Substitutions in a minibinder against a Bacillaceae group-specific protein

The target is a group-specific protein from Bacillaceae.

Target sequence: MDEILKLEQKIQSIEKELRAVKQAVTEMKQLPKQVLSDEICVICYFTYSLLLPKAGGQKGIIAGNFVIRNMGSSPLENPYICLRVSPKEHMVLSAKLGDDIQYDRRLNPLVMEPWRYMNKEAENMVEEKGEFWLKPVHVSRIEPGQHLSFSNFQFQFSMSEAPTAYKVDGFFFCQQLPNGVRSLNHIVVHA

Starting binder sequence: MIVEFDNLDLSEEDLDFLIRVVAHVQDEYARAEGRLLPDGRIKLRLWHRETGEPVEKIYSREDFQ

Computed backbone of the complex, before any changes:
Amino acid sequence: MDEILKLEQKIQSIEKELRAVKQAVTEMKQLPKQVLSDEICVICYFTYSLLLPKAGGQKGIIAGNFVIRNMGSSPLENPYICLRVSPKEHMVLSAKLGDDIQYDRRLNPLVMEPWRYMNKEAENMVEEKGEFWLKPVHVSRIEPGQHLSFSNFQFQFSMSEAPTAYKVDGFFFCQQLPNGVRSLNHIVVHA
Amino acid sequence: MIVEFDNLDLSEEDLDFLIRVVAHVQDEYARAEGRLLPDGRIKLRLWHRETGEPVEKIYSREDFQ
């Protein structure tokens, strides 16, 4: 098989992947619009970048956001999330959490919603299960058509000598959805 | 976006700067390679999401005041 044929096959593979992503996005947009009378409809997903060191022995970084969008016609009350990481031993969350962060929109109108652990038991869940249970500090409801984001989080992970897959799963909960909604995507890094 | 960076063992201030640069460019570019310059600026080679064309850019902290 010559070099031109190999390039054509690679281009076809990329185009197929792009079409699949485009179709999935289109289907998501159509589903919320098709259910205009649906009182409860929410999606959540990650956006993220991977920062990988070239120098050995350093940690990698996932820099991301977890976005929740209310696609329904009813408010989502008392929202909270769970981010679940695997393996838990080598993934460290770095984010500005808690009431120590001053929320002053007069000084910086781009200030994002602060988040905190739900309670002191939630901090134990990090060590026990790799689960980060978080809630927004000021937001008590997500109105129809609006969104909420846990923004600018970082997970540091080890670049070990042994192959390891690092995963972050996301879940959204609220008073109307106590069993939760799984995020549309997850984060996977093969270190 | 995937960023390969020469050295991620950075001060808290330099790492914050890198993350801010990445957040600024991640919607337009799919991939980057780069390093922190001795004068504290960040140099990136960036590959465009739509075209795949590389471009080199240098960012300073003044760009993000």

All structures and binding outcomes described here are computational estimates, and none has been measured.

The first mutant combines Leu8Val and Asp9Asn and ranks far lower than the starting design, which remains the reference. In the reference, binder loop residue Leu8 packs against target Leu51, Leu52 and Pro53, while Asp9 only grazes target Gln58. The mutant cannot be placed reliably on the target. Valine may be too short for this nonpolar patch, but the two effects cannot be separated.

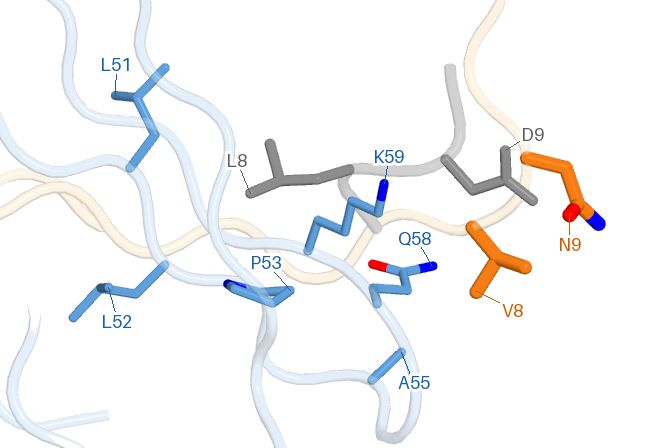
Leu8Val and Asp9Asn laid onto the earlier pose near target Leu51, Leu52, Pro53 and Gln58, with old side chains gray, new ones orange and target residues blue. Each close-up shows one of several predicted models, with close polar atoms joined by dashes; only those that persist from model to model count as bonds in the text.

Ile2Phe with Phe5Lys is predicted to bind much worse and is not kept. Both positions lie in the binder's first strand, where Ile2 rests on target Leu50 and the Phe5 backbone hydrogen-bonds to the backbone of target Leu52 and Lys54. No dependable pose emerges. Added bulk or a new charge could disturb this strand pairing, although neither substitution is tested alone.

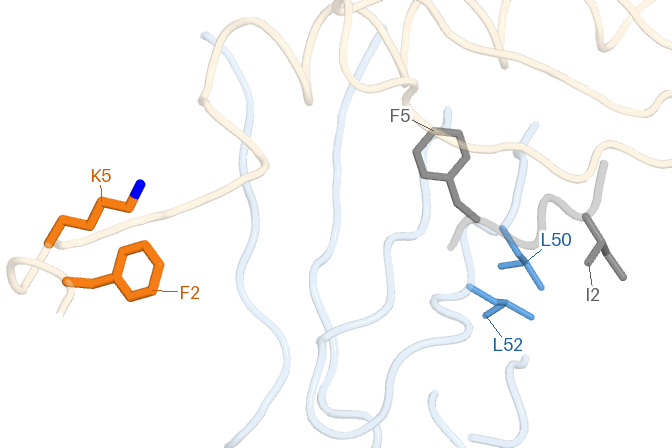
Ile2Phe and Phe5Lys laid onto the earlier pose beside target Leu50 and Leu52.

The mutant carrying Asn7Asp and Gln26Glu outperforms the reference in silico by a wide margin and replaces it. Binder loop position 7 gives up its hydrogen bond to target Gln58, while position 26, in the first helix, keeps one to target Ser49. The added negative charge may suit the target's nearby lysines, but these contacts do not explain the gain or assign it to either substitution.

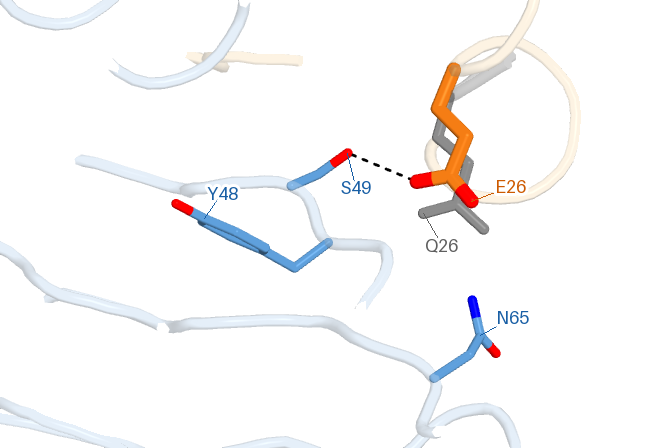
Gln26Glu near target Tyr48, Ser49 and Asn65.

Leu8Pro is predicted to be very harmful and is dropped. The binder's leucine covers target Leu51, Leu52 and Pro53, whereas proline only brushes target Gly57. Proline is shorter and constrains the backbone, so it probably cannot restore the loop's hydrophobic packing.

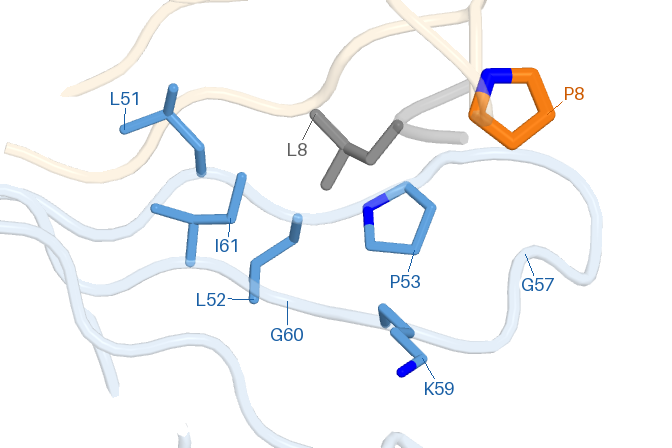
Leu8Pro with target Leu51, Leu52, Pro53 and Gly57.

Ile19Leu, in the binder's first helix, ranks higher and becomes the reference. Isoleucine contacts target Ala63 and Gln154; leucine keeps Gln154 and exchanges Ala63 for Leu51. Branching farther from the backbone may help it reach this larger hydrophobic partner, and leucine also generally suits helices better.

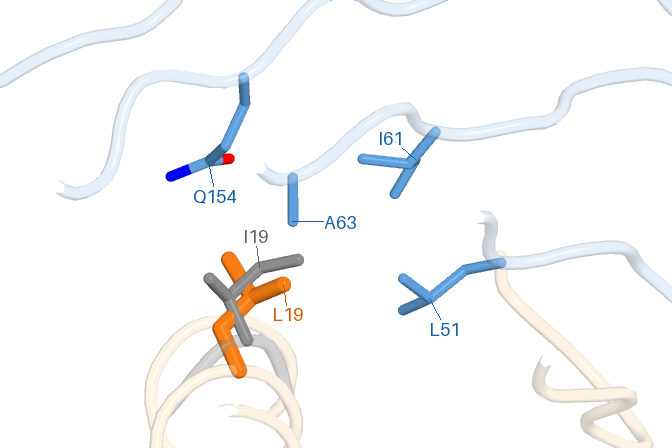
Ile19Leu among target Leu51, Ile61, Ala63 and Gln154.

For Leu19Ser the predicted effect is negative, so leucine stays. The binder's serine still touches target Gln154 and forms hydrogen bonds to it and to Asn152, but no longer reaches Leu51. The new polar contacts apparently do not compensate for the lost hydrophobic surface.

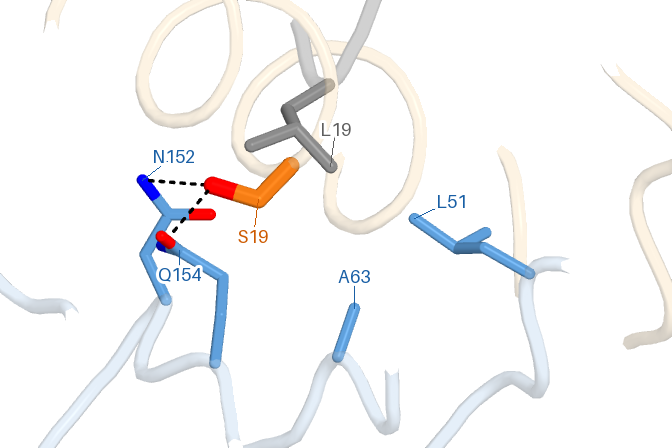
Leu19Ser with target Leu51, Asn152 and Gln154.

Glu12Ala is predicted to be harmless, with no benefit that would change the reference. Neither side chain at this position in the binder's first helix makes a lasting contact with the target, which is consistent with the charge being dispensable.

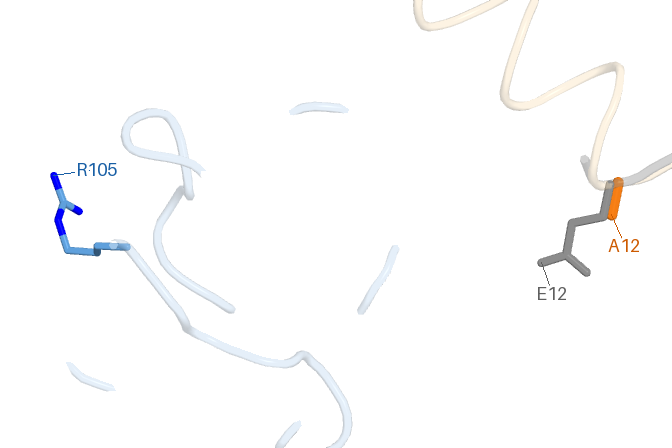
Glu12Ala with target Arg105.

With Val22Thr, the binder is predicted to bind far worse, and valine is retained. Val22 lies in the first helix and only lightly touches target Ser49 and Leu51, yet the mutant has no reliable pose. Threonine swaps a methyl group for a hydroxyl, which may be costly to bury, but such light contacts do not account for so large an effect.

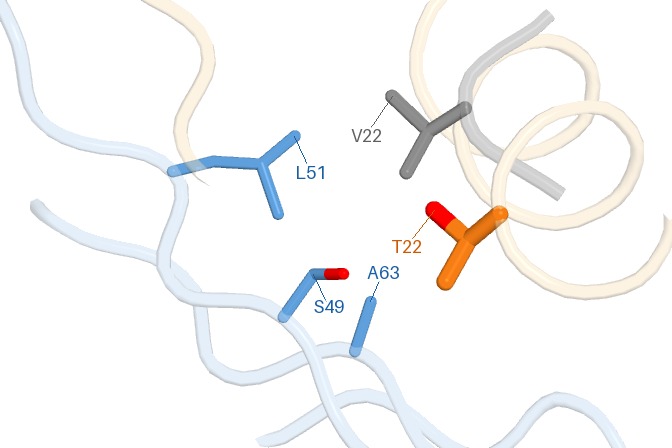
Val22Thr near target Ser49, Leu51 and Ala63.

Val3Ile ranks about level with the reference and is not adopted. In the binder's first strand, both residues form backbone hydrogen bonds with target Leu50 and Leu52 and pack against Leu51. Both are branched, nonpolar and well suited to strands, so the extra carbon seems to add little.

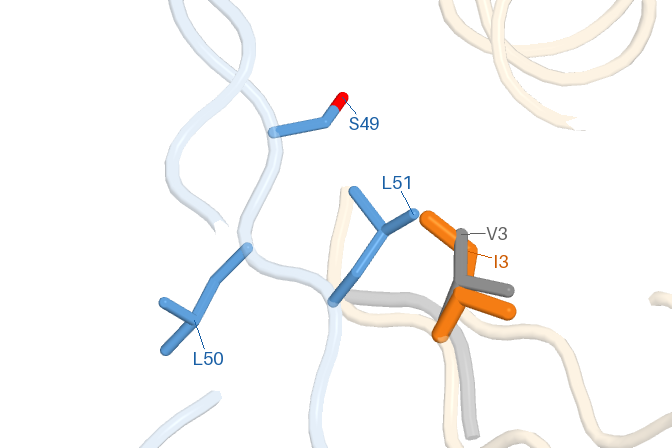
Val3Ile beside target Ser49, Leu50 and Leu51.

The predicted effect of Glu33Asp, in the binder's second strand, is neutral, and the reference stands. Glutamate both packs against target Lys54 and forms a salt bridge with it. The shorter aspartate keeps only the salt bridge, suggesting that the additional packing matters little.

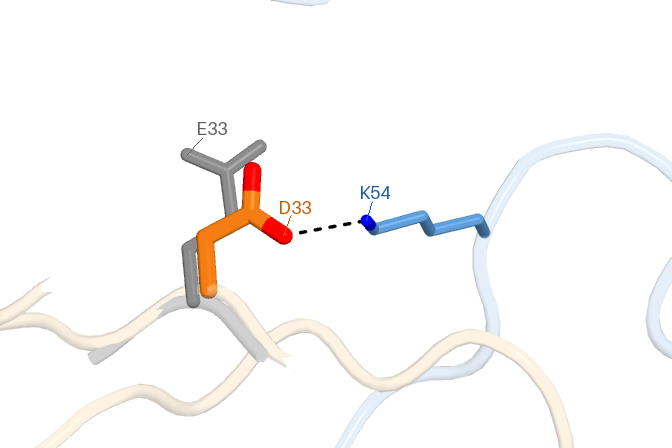
Glu33Asp facing target Lys54.

Ala30Leu performs about as well as the reference in silico and is not carried forward. Alanine and leucine at this position in the binder's second strand both lie against target Glu15. A larger nonpolar side chain probably has little to gain from that charged neighbor.

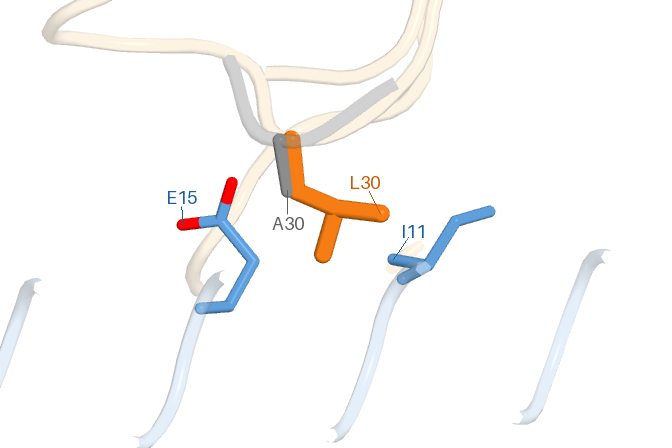
Ala30Leu near target Ile11 and Glu15.

Together, Leu8Lys and Val22Ile rank far lower and are discarded. Lysine in the binder loop makes no steady target contact, so the packing on target Leu51, Leu52 and Pro53 disappears, as does the salt bridge from binder Asp6 to target Lys54. Ile22 grazes target Ser49 and Leu51 as valine does. The contacts point toward position 8, although a cost from Ile22 cannot be excluded.

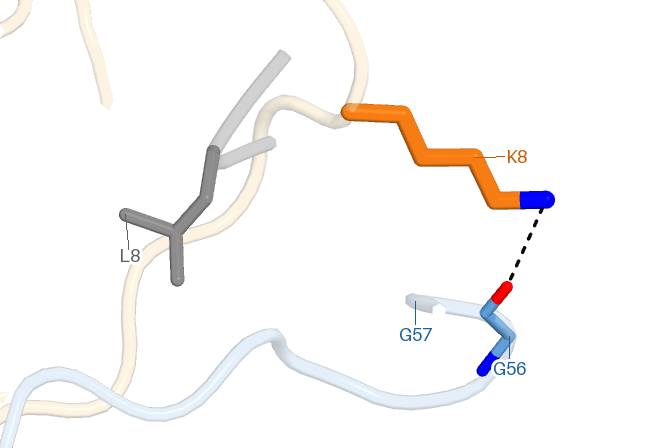
Leu8Lys near target Gly56 and Gly57, with the old binder laid onto the new pose.

Arg49Met leaves predicted binding essentially unchanged, and arginine remains. In a binder loop, Arg49 forms a salt bridge with target Glu15 but also sits near the like charge of target Lys22. Methionine has neither interaction and only skims target Arg19. The lost attraction and the relieved repulsion may roughly cancel.

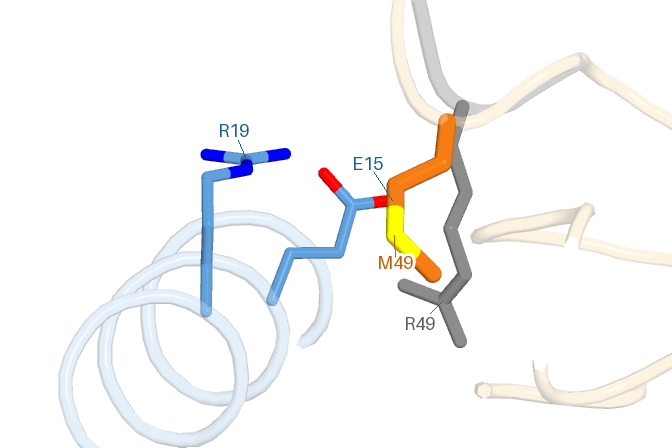
Arg49Met with target Glu15 and Arg19.

The pair Glu12Arg and Leu18Tyr, both in the binder's first helix, underperforms severely in silico and is not kept. Position 12 still has no stable target contact, and Tyr18 packs on target Leu51 as leucine does, so these contacts leave the loss unexplained. The neutral result for Glu12Ala suggests crowding by tyrosine as a cause, but removing a charge is not the same as reversing it.

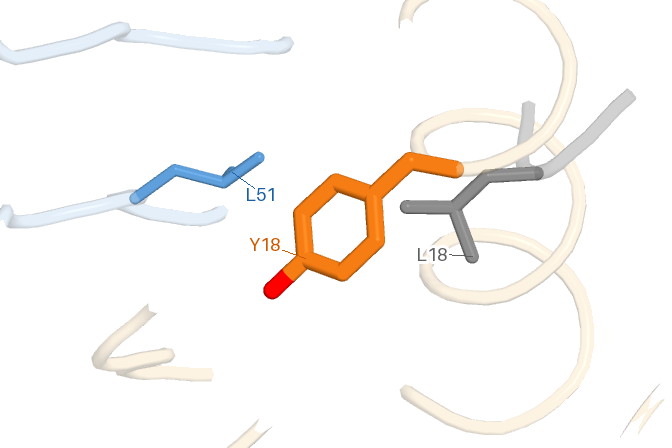
Leu18Tyr against target Leu51.

Combining Leu8Pro with Leu19Phe is predicted to be strongly harmful, leaving the reference in place. Binder Pro8 touches target Pro53 but loses Leu51 and Leu52. Binder Phe19 keeps target Leu51 and Gln154 and adds Ile61 and Ala63. Because Leu8Pro alone also ranks far lower, proline is the likely cause, and the value of phenylalanine remains unresolved.

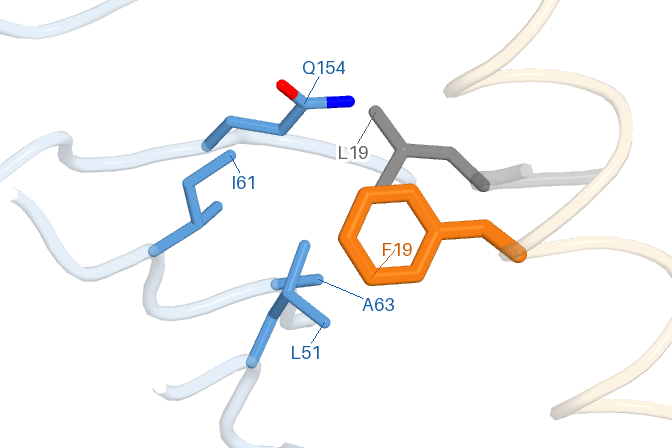
Leu19Phe among target Leu51, Ile61, Ala63 and Gln154.

Leu8Arg on its own is predicted to bind much worse, and leucine again stays. The binder's arginine abandons target Leu51, Leu52 and Pro53 without finding another steady partner. Its length evidently cannot replace leucine's fit, probably because its charged tip favors water over a nonpolar patch.

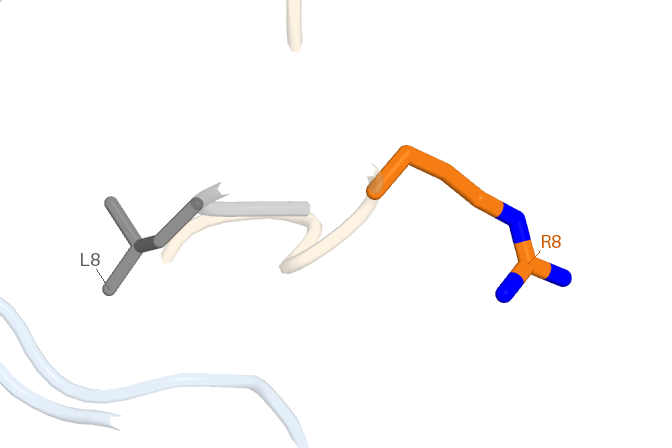
Leu8Arg, with the old binder laid onto the new pose and no target residue close enough to be drawn.

Leu19Tyr is predicted to be helpful and becomes the reference. Tyrosine preserves the contacts with target Leu51 and Gln154 and extends to Ile61, which binder Leu15 stops touching. Binder Asp6 also gains packing against target Lys54. The aromatic ring plausibly covers more of the target's strand surface than leucine does; no hydrogen bond from its hydroxyl is evident.

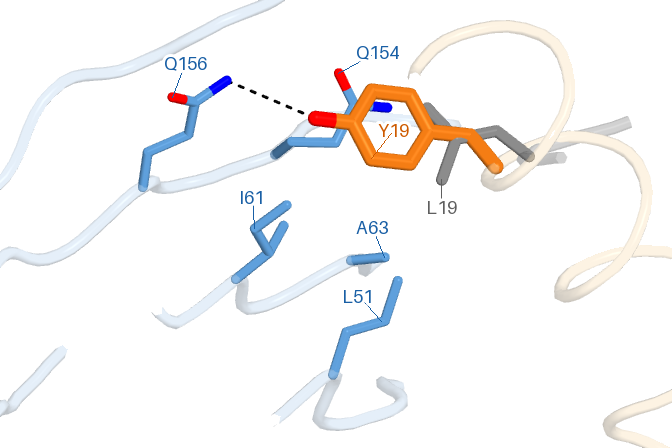
Leu19Tyr among target Leu51, Ile61, Ala63, Gln154 and Gln156.

This mutant is the best design overall. It differs from the starting binder by Asn7Asp, Ile19Tyr and Gln26Glu, ranks far higher, and has a confidently predicted interface.

Final binder sequence: MIVEFDDLDLSEEDLDFLYRVVAHVEDEYARAEGRLLPDGRIKLRLWHRETGEPVEKIYSREDFQ

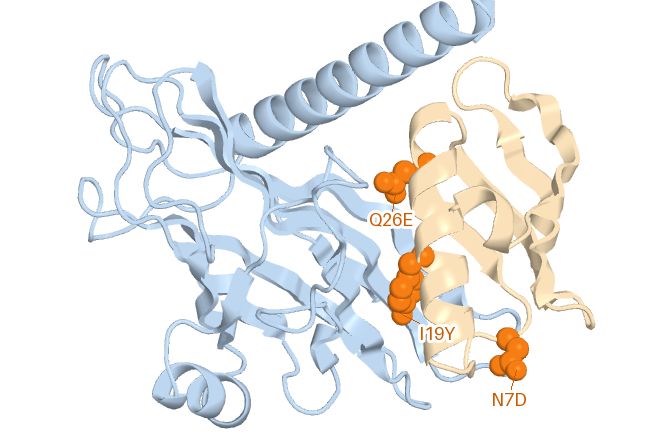
The final complex, with the target pale blue, the binder pale orange and the side chains that differ from the start as orange spheres.

The predictions favor a binder that pairs a strand with the target and covers the adjacent hydrophobic surface. Binder Met1, Val3 and Phe5 form backbone hydrogen bonds along target Leu50, Leu52 and Lys54, and position 3 accepts valine or isoleucine. Target Leu51 is the shared packing partner of binder Val3, Leu8, Leu18 and Tyr19. Position 8 favors leucine, as every mutant replacing it ranks far lower. Position 19 favors a large side chain with ample nonpolar surface, tyrosine ranking above leucine, and leucine above isoleucine and serine. Position 22 favors nonpolar valine over threonine.

Around this core, the best model places acidic binder residues against basic target residues: Asp6 forms a salt bridge with Lys54, Glu26 forms one with Lys16 while hydrogen-bonding to Ser49, and Asp27 contacts Lys16 and Arg19. Asp7 and Glu26 are supported only as a pair. The single substitutions tried at binder positions 12, 30, 33 and 49 make little difference. The predictions argue against proline or positive charge at position 8, small polar side chains at 19 and 22, and the combinations Ile2Phe with Phe5Lys and Glu12Arg with Leu18Tyr.